# Mutating an antibody Fv against ComEA

The surface this antibody Fv covers on its target, competence protein ComEA from Piscirickettsiaceae, is a glycine-containing loop and the helices around it, with both charged and nonpolar side chains. Every structure and binding outcome here comes from prediction, with no measurement behind it.

Target sequence, possibly a single domain: MSLVTLLSLVSFSSFAGSVNVNTASVEDIASSLSGIGPSKAQAIYDYCRANKCKKAEDLLAIKGIGEKTLEKIKGDLIFSAKK

Starting Fv: VH: EVQLVESGGGLVQPGGSLRLSCAASGFTYLNGWFHWVRQAPGKGLEWIGEILPILELTNVHEKFKDRFTISVDKAKNSAYLQMNSLRAEDTAVYYCTRLYFDDESDAIGQVWGQGTLVTVSS VL: DIQLTQSPSSLSASVGDRVTITCRASESISGSYINFFQWYQQKPGKAPKLLIYAASSLQSGVPSRFSGSGSGTDFTLTISSLQPEDFATYYCQQYGTYYTFGQGTKLEIK

Structure prediction before any mutation:
Amino acid sequence: MSLVTLLSLVSFSSFAGSVNVNTASVEDIASSLSGIGPSKAQAIYDYCRANKCKKAEDLLAIKGIGEKTLEKIKGDLIFSAKK
Amino acid sequence: EVQLVESGGGLVQPGGSLRLSCAASGFTYLNGWFHWVRQAPGKGLEWIGEILPILELTNVHEKFKDRFTISVDKAKNSAYLQMNSLRAEDTAVYYCTRLYFDDESDAIGQVWGQGTLVTVSS
Amino acid sequence: DIQLTQSPSSLSASVGDRVTITCRASESISGSYINFFQWYQQKPGKAPKLLIYAASSLQSGVPSRFSGSGSGTDFTLTISSLQPEDFATYYCQQYGTYYTFGQGTKLEIK
């Protein structure tokens, strides 16, 4: 029995807006990231599938995503293989 | 308040090399794209390539990628264009320009330098 | 590469005229991103000056007689009432996939 296991389940499900940009669908990216519509979500999806994203700053390679958008969303970004 | 200043232009013989510099000032800016664009006398604008300094991610147009390279020195807040094997048709004013996205108003920030002249003449 | 073709290559017009410059892209600009499309004005000996971004948004400090429209492959710059200071060459540009410039339109004021 482990409290860490229970907390891990809560962490995975408890943060609305958190999304793994390397594994999530375009719809989940769009719904989880404030100010990211379908077209920007598709661009994030394509970029991170082609160039496994490792940190928030990697998204600045996507034209149309600037520093202010990144500041708004970076707390919601997950990059690990686990969901 | 953001300024870009190109330097390093001048007269060079065919087959020679030059390195152009683009010094930026006015903010902590590494999150935007720097572009090099040239304009031959009496001609239109021609894109050479780009770099995103924070990632050192570069893209150079296929036309130039075997002779031109783009780099950045983050400590000096500067981008560079290395030009090798220069030809007469490379004679142009070379501009650097910075593109960044200000998503609060869907605005695009863009700054151009005044350009530096490169003349390739036998 | 996305090629941009401007029409006309040059034109002459009188002060007060309505001027329209078009730019056609070889493939859709807005298909992957919102309209990453711009218009520039360039006067002799000067760097280009941004007029319109995102196809239709007026850059700060640019007179309201300038407007842009279009999406997909067909884009238009309009000057509603031409002024003497509008003598210049105008360039369209896409910035979604690298940069591509149109060949320019030289506008002469009669």
């Amino acid at each position: 029995m482990s409290l860490v296991t229970l907390l891990s389940l809560v962490s995975f499900s408890s943060f609305a807006g958190s999304v793994n940009v390397n594994t999530a669908s375009v719809e989940d990216i769009a719904s989880s990231l404030s100010g990211i519509g379908p077209s920007k979500a598709q661009a994030i999806y394509d970029y991170c599938r082609a160039n496994k994203c490792k940190k928030a700053e990697d998204l600045l390679a996507i034209k149309g995503i600037g520093e202010k958008t990144l500041e708004k969303i970076k707390g919601d970004l997950i990059f690990s293989a686990k969901k | 308040e953001v300024q870009l200043v190109e330097s390093g232009g001048g007269l060079v013989q065919p087959g020679g090399s030059l390195r152009l510099s683009c010094a930026a000032s006015g903010f902590t800016y590494l999150n935007g794209w720097f572009h090099w664009v040239r304009q031959a006398p009496g001609k239109g604008l021609e894109w050479i390539g780009e770099i995103l300094p924070i990632l050192e991610l570069t893209n150079v147009h296929e036309k130039f990628k075997d002779r031109f390279t783009i780099s950045v020195d983050k400590a000096k807040n500067s981008a560079y264009l290395q030009m090798n094997s220069l030809r007469a048709e490379d004679t142009a004013v070379y501009y650097c320009t910075r593109l960044y996205f200000d998503d609060e108003s869907d605005a695009i920030g863009q700054v151009w330098g005044q350009g530096t002249l490169v003349t390739v003449s036998s | 590469d996305i090629q941009l073709t401007q029409s006309p290559s040059s034109l002459s017009a009188s002060v007060g005229d309505r001027v329209t410059i078009t730019c056609r892209a070889s493939e859709s600009i807005s298909g992957s991103y919102i309209n990453f499309f711009q218009w520039y004005q360039q006067k002799p000996g000067k760097a280009p000056k941004l007029l319109i971004y995102a196809a239709s948004s007026l850059q700060s400090g640019v007179p309201s007689r300038f407007s842009g429209s279009g999406s997909g492959t067909d884009f238009t710059l309009t000057i509603s009432s031409l002024q003497p200071e509008d003598f210049a060459t105008y360039y369209c540009q896409q910035y979604g996939t690298y940069y591509t410039f149109g060949q320019g339109t030289k506008l002469e004021i009669k």

H: and L: mark the binder's heavy and light chains, each numbered sequentially, and residues without a prefix belong to the target. Each variant is compared with its parent, the best design so far.

At the start, H:L52, H:I54 and H:L55 lie along the helix from E57 to A61, and H:N31 touches L60 and hydrogen-bonds to E67. In the target's loop, K63 forms a salt bridge with H:E50 and meets the rings of H:W33, H:F101 and L:F36. CDR-H3 also reaches K68 and T69, while L:Y33 rests on A43.

## H:G32A and H:S105Y

What do H:G32A and H:S105Y do to the starting design?

They are predicted to be neutral, and the parent stays. Neither H:G32 nor H:A32 keeps a contact with the target. H:Y105 reaches K68, where the serine has no stable partner, and H:W33 gains a hydrogen bond to the L60 backbone, but these additions bring no clear advantage.

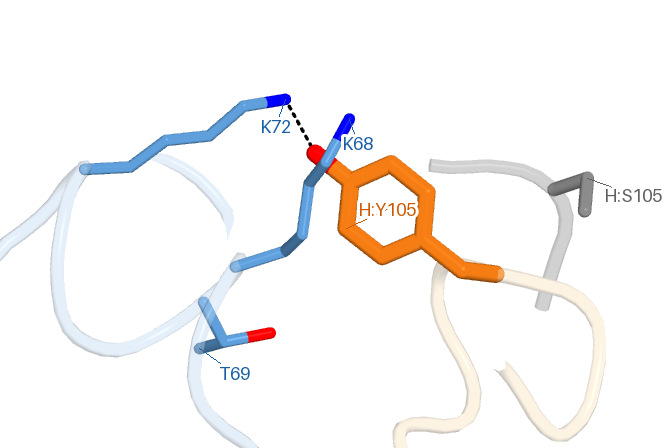
H:S105Y beside K68, T69 and K72, with the old side chain gray, the new one orange and target residues blue. Dashes in these pictures mark polar contacts in a single prediction; a bond that most other predictions lack is treated as absent in the text.

## H:W33D, H:E104D and L:Y33F

How does the Fv fare with H:W33D, H:E104D and L:Y33F?

Predicted affinity falls sharply, and no reliable pose emerges. In the parent, H:W33 lies against A61 and K63, H:E104 pairs with K68, and L:Y33 touches A43. Losing the tryptophan's broad ring is the most drastic change, though the shorter acid or missing hydroxyl may contribute.

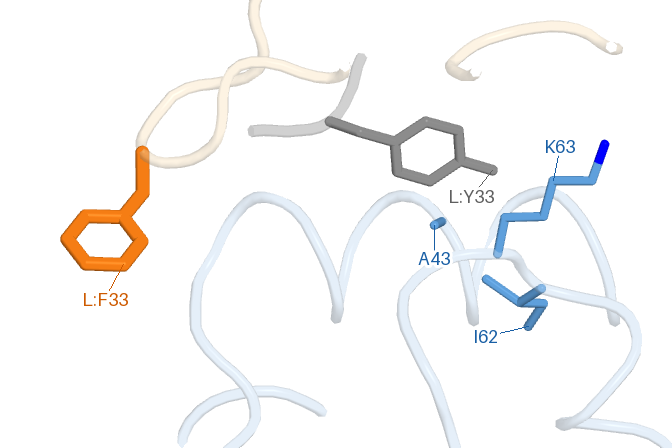
L:Y33F laid onto the parent's pose, near A43, I62 and K63.

## H:L52I, H:F101Y and H:D103H

Where does a variant with H:L52I, H:F101Y and H:D103H rank?

It ranks far lower and cannot be placed with confidence. The mutations shift a branch point beside L60 and A61, add a hydroxyl to the ring against K63 and G64, and replace an acid that hydrogen-bonds to T69. Any of these could upset a close fit.

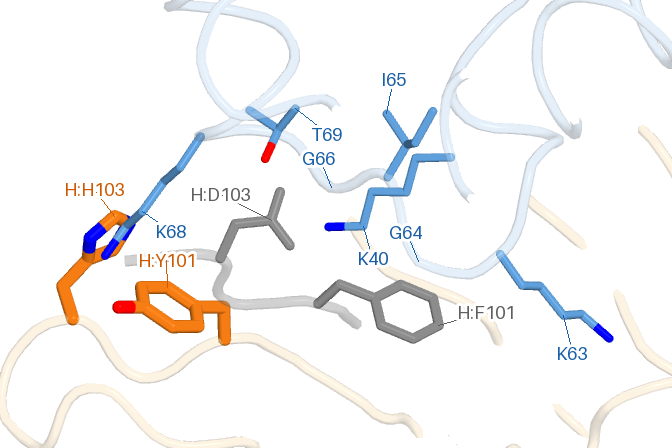
H:F101Y and H:D103H on the parent's pose, with K40, K63, G64 and T69.

## H:W33R, H:F101D and H:E104D

What follows from combining H:W33R, H:F101D and H:E104D?

Predicted affinity is lower, and the pose is uncertain. The heavy-chain rings that flank K63 become charged side chains, and the acid paired with K68 shortens. Lost packing along the hydrocarbon stem of K63 is a plausible cause.

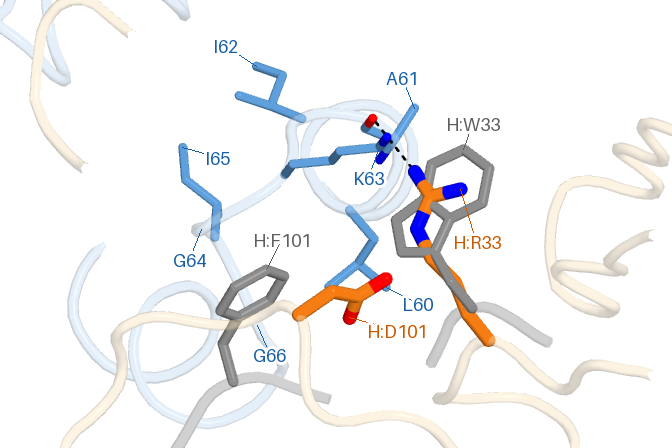
H:W33R and H:F101D beside target residues L60 through G66.

## H:E50V, H:D103S and L:F36L

Do H:E50V, H:D103S and L:F36L help, harm or change nothing?

They are predicted to be strongly deleterious, leaving no dependable model of the complex. Valine cannot keep the H:E50 salt bridge to K63, leucine lacks the flat face L:F36 offers K63 and G64, and serine may not reach T69. Their separate costs are unknown.

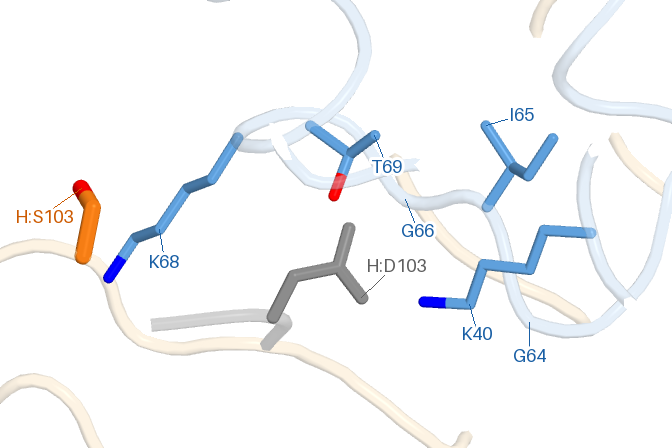
H:D103S overlaid on the parent's pose, near K40, G64, K68 and T69.

## H:E50K, H:D103W and H:E104F

What is the effect of H:E50K, H:D103W and H:E104F?

Predicted affinity falls steeply, with no trustworthy pose. The parent's acids engage K63, T69 and K68, respectively. A lysine would be expected to repel K63, and bulky aromatic rings cannot supply the negative charge that suits this lysine-rich surface.

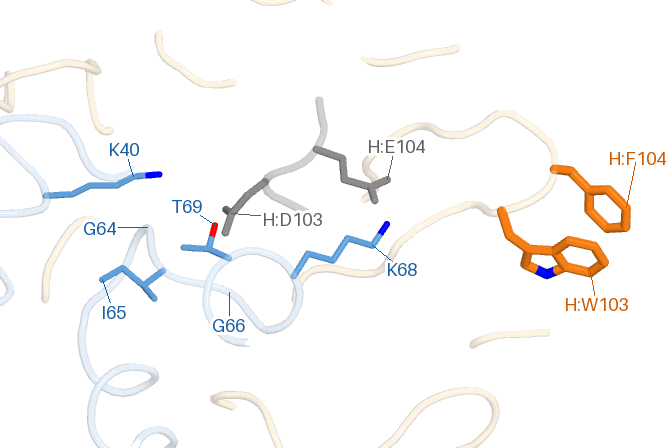
H:D103W and H:E104F on the parent's pose, with K40, G64, K68 and T69.

## H:W33R and H:L55F

How does H:W33R behave alongside H:L55F?

The variant ranks far lower, and its placement is unresolved. Arginine puts a positive charge where tryptophan meets A61 and K63, while phenylalanine may crowd E57 and D58, which H:L55 touches. Either could be responsible.

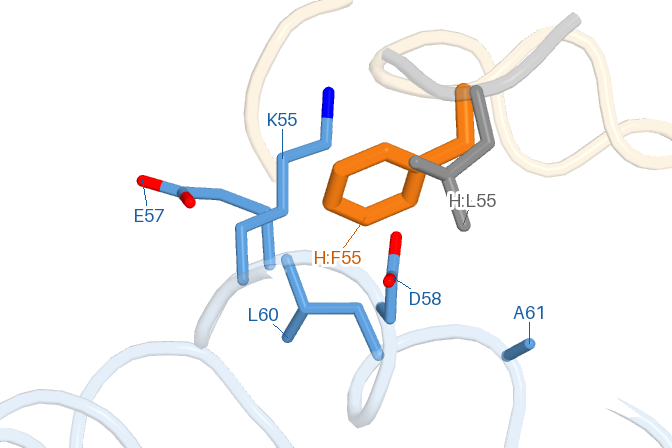
H:L55F laid onto the parent's pose, near K55, E57 and D58.

## H:L52D and L:Y33R

What happens when H:L52D and L:Y33R introduce charges?

The pair is predicted to be highly damaging and yields no convincing complex. H:L52 normally sits against L60 and A61, and L:Y33 against A43. These nonpolar partners probably offer a charged group little in return for the water it must shed.

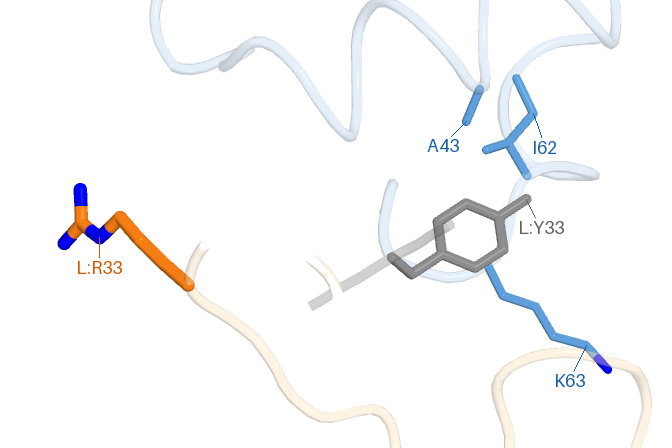
L:Y33R overlaid on the parent's pose, beside A43, I62 and K63.

## H:I54V, H:L55G and L:Y95R

How does predicted affinity respond to H:I54V, H:L55G and L:Y95R?

It falls a long way, and the new contacts cannot be trusted. The heavy-chain mutations trim side chains that cover E57, D58 and L60, and arginine replaces a tyrosine that grazes K63. Reduced packing and charge repulsion are both possible explanations.

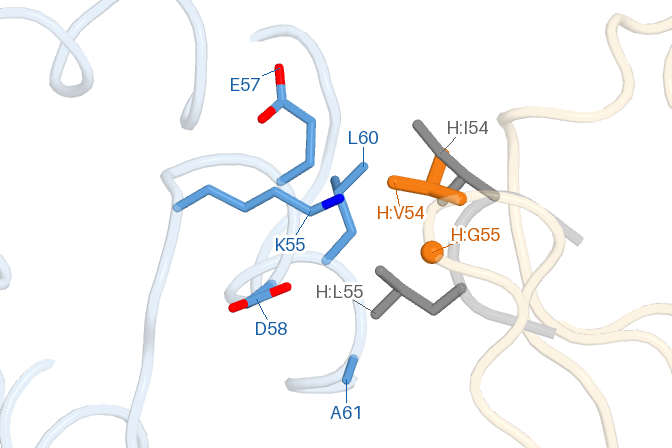
H:I54V and H:L55G beside E57, D58, L60 and A61.

## H:Y29F, H:A107I and L:I34G

What do H:Y29F, H:A107I and L:I34G do together?

Predicted affinity rises, and this variant becomes the parent. None of these positions holds a target contact before or after. Elsewhere, H:D102 gains packing against G66 and hydrogen bonds to the backbone and side chain of T69, while H:F101 loses contact with K63 and G64. This suggests that CDR-H3 settles differently, though no single mutation can be credited.

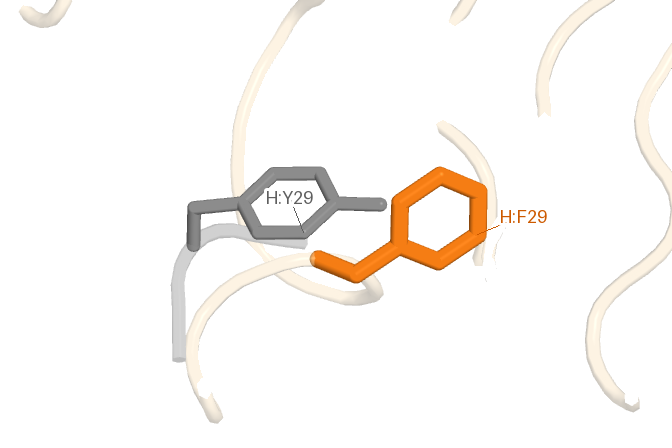
H:Y29F, with no target residue close enough to draw.

## H:Y100H and L:S32T

Where do H:Y100H and L:S32T leave the design?

They are predicted to be tolerated, with no clear gain, and are not kept. Histidine preserves the contact H:Y100 makes with G66 but loses both the packing against E67 and the hydrogen bond to its backbone. Where L:S32 only brushes S39, L:T32 makes a backbone hydrogen bond. The changes may offset each other, or each may matter little.

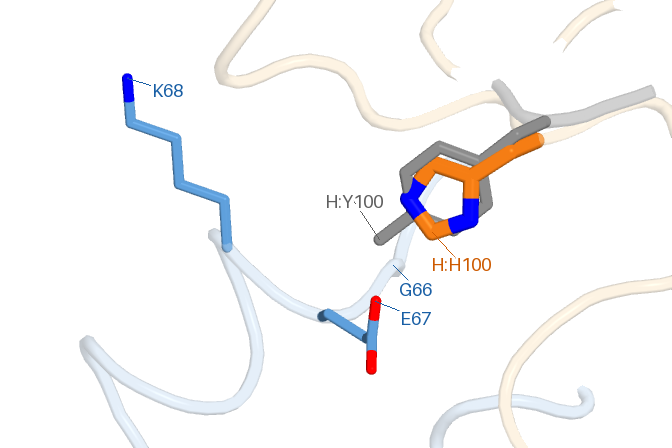
H:Y100H beside G66, E67 and K68.

## H:E50Y and H:D102L

How does a variant with H:E50Y and H:D102L compare?

Its predicted affinity is much lower, with no well-defined pose. Tyrosine removes the charge that pairs with K63. Leucine's side chain cannot reproduce the hydrogen bonds H:D102 makes to T69 and to the backbone of E67, K68 and T69. Aspartate suits the exposed amides at the start of a helix, so both losses could matter.

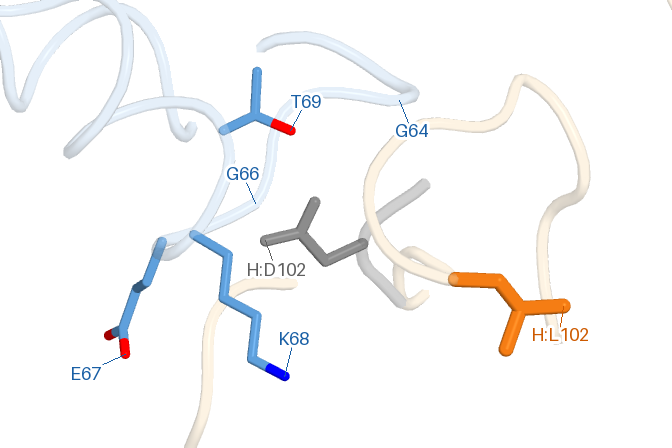
H:D102L beside G66, E67, K68 and T69.

## H:W33Y, H:L57Y and L:Y33T

What comes of H:W33Y, H:L57Y and L:Y33T?

The set is predicted to be severely deleterious, and the complex becomes uncertain. In this parent, H:W33 meets A61 and K63 and hydrogen-bonds to the L60 backbone, while L:Y33 spans K40, A43, I62 and K63. Smaller replacements may leave gaps. H:L57 only skims Y47 and A61, and a larger ring there may not fit.

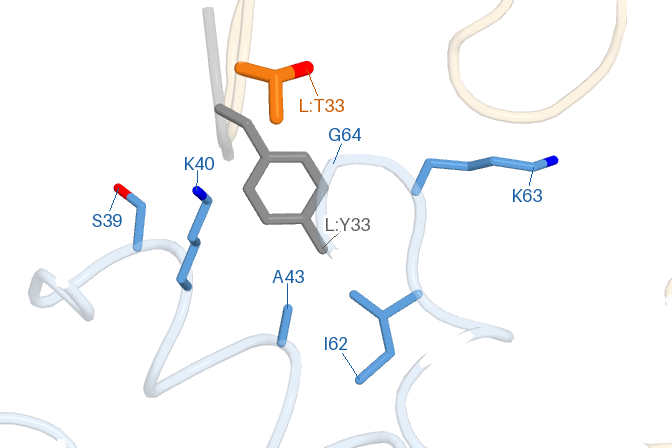
L:Y33T on the parent's pose, near K40, A43, I62 and K63.

## H:G32A and H:S105Y in the current parent

What do H:G32A and H:S105Y do in this background?

Here they are predicted to be beneficial, and both are carried forward. H:S105 has only a glancing contact with K68, whereas H:Y105 lies against K68 and T69. H:A32, like the glycine, has no lasting partner. H:E104 gains contact with G35, although H:D102 loses its bond to the E67 backbone and L:Y33 leaves K63. Since the same pair is neutral in the starting design, its value appears to depend on the mutations adopted in between.

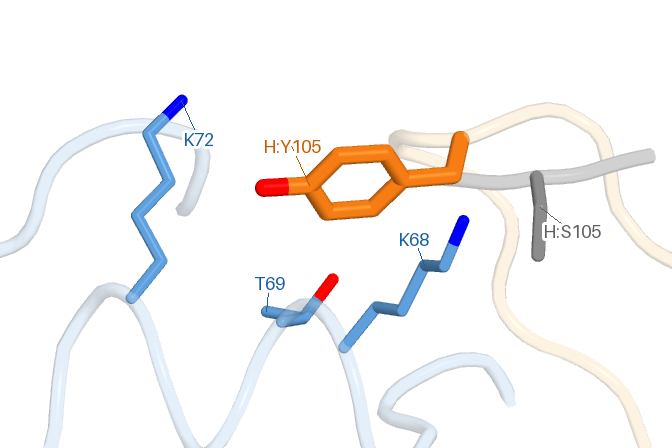
H:S105Y beside K68, T69 and K72.

## H:W33F and L:G96R

How does the Fv rank with H:W33F and L:G96R?

It ranks far lower, without a credible pose. Phenylalanine offers A61 and K63 less surface than tryptophan, and arginine adds bulk and positive charge where L:G96 lightly touches K63. The arginine makes it impossible to tell whether the smaller ring alone would suffice.

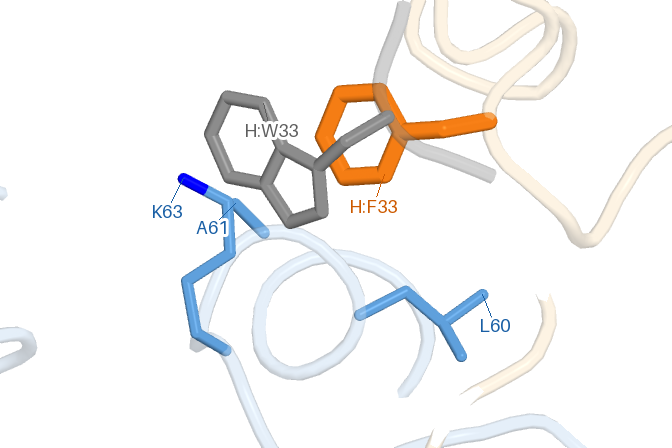
H:W33F beside L60, A61 and K63.

## H:Y105E, L:G34I and L:Y99T

What is the outcome of H:Y105E, L:G34I and L:Y99T?

Predicted affinity is about unchanged, so the parent stays. H:E105 keeps the tyrosine's contact with K68 but not T69, and neither light-chain position engages the target before or after. H:D102 regains its bond to the E67 backbone and settles against K68 and T69, while H:E104 leaves G35. These shifts may roughly balance.

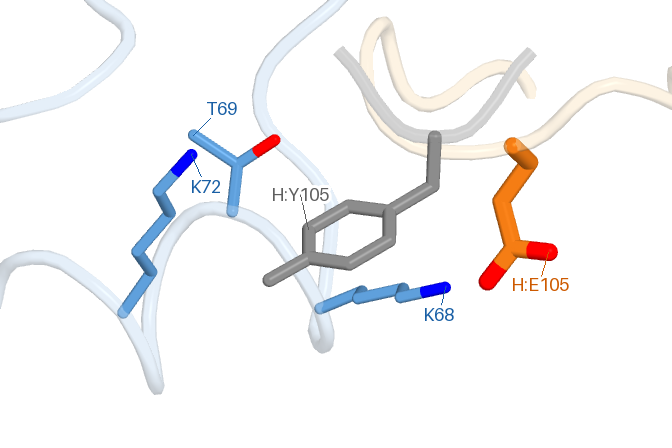
H:Y105E beside K68, T69 and K72.

## H:W33N, H:D103Y and L:Y95D

How do H:W33N, H:D103Y and L:Y95D affect the design?

They are predicted to be very damaging, and no pose is reliable. Asparagine is much smaller than the ring against A61 and K63. H:D103, which in this parent shares a backbone hydrogen bond with G64, loses the charge for its salt bridge to K40. An acid in place of L:Y95, at the edge of K63, evidently does not compensate.

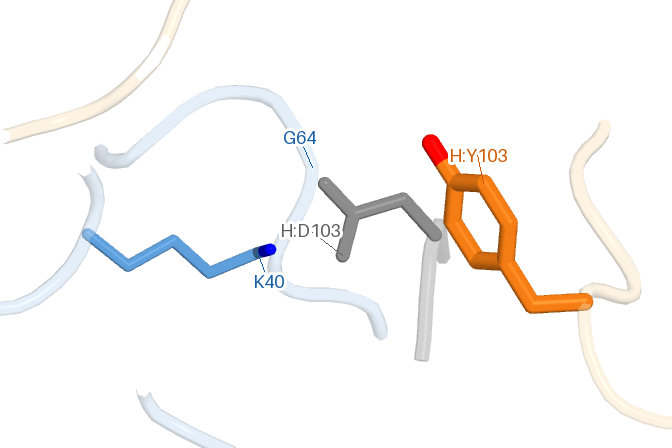
H:D103Y laid onto the parent's pose, beside K40 and G64.

## H:Q110D and L:Y99T

What results from pairing H:Q110D with L:Y99T?

Predicted affinity is much higher, and both mutations are kept. Neither position has a stable target contact before or after. Elsewhere, H:E104 gains a salt bridge to K40 and L:Y33 gains packing against K40 and I62, while H:D103 loses its packing against G64. The effect seems indirect, and the contacts do not reveal its origin. L:Y99T also occurs in a neutral variant, but with other partners, so neither mutation is isolated.

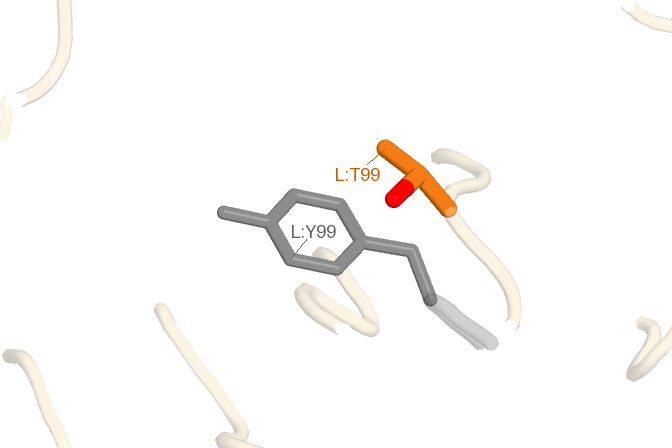
L:Y99T, with no target residue close enough to draw.

## The resulting design

The best design overall carries H:Y29F, H:G32A, H:S105Y, H:A107I, H:Q110D, L:I34G and L:Y99T. It ranks far higher than the start and has a confidently predicted interface.

Final Fv: VH: EVQLVESGGGLVQPGGSLRLSCAASGFTFLNAWFHWVRQAPGKGLEWIGEILPILELTNVHEKFKDRFTISVDKAKNSAYLQMNSLRAEDTAVYYCTRLYFDDEYDIIGDVWGQGTLVTVSS VL: DIQLTQSPSSLSASVGDRVTITCRASESISGSYGNFFQWYQQKPGKAPKLLIYAASSLQSGVPSRFSGSGSGTDFTLTISSLQPEDFATYYCQQYGTYTTFGQGTKLEIK

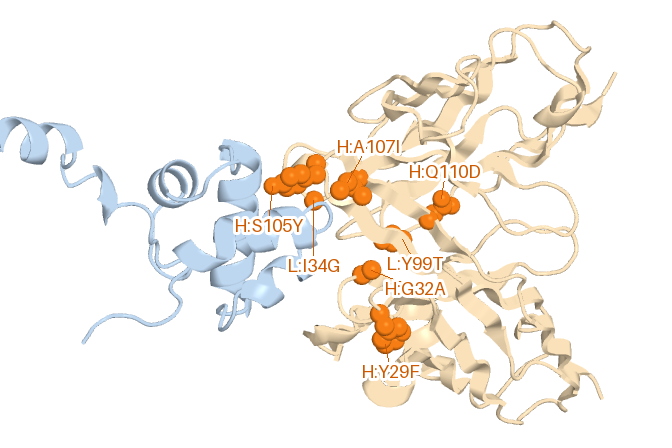
The whole final complex, with the target pale blue, the binder pale orange and side chains that differ from the start as orange spheres.

## What this target wants from a binder

The predictions favor an acid and aromatic rings around K63. H:E50 supplies the charge, H:W33, L:F36 and L:Y95 provide packing, and L:G96 adds a backbone hydrogen bond. They also favor aliphatic side chains at H:L52, H:I54 and H:L55 along the helix from E57 to A61, and a tyrosine, L:Y33, bridging the K40 helix and the loop.

In CDR-H3, the favored pattern is acids flanked by rings. H:D102 hydrogen-bonds to the start of the helix at K68 and T69, H:D103 pairs with K40, and H:E104 with K40 and K72. H:Y100, H:F101 and H:Y105 add packing, though H:Y100H and H:Y105E each occur in a tolerated variant.

The predictions argue against replacing H:W33, removing these acids, adding positive charge near K63, or shrinking or charging the nonpolar contacts, although all of this evidence comes from combined mutations. They favor keeping the central side chains and varying positions with little or no target contact, where a change that is neutral in one parent can be advantageous in another.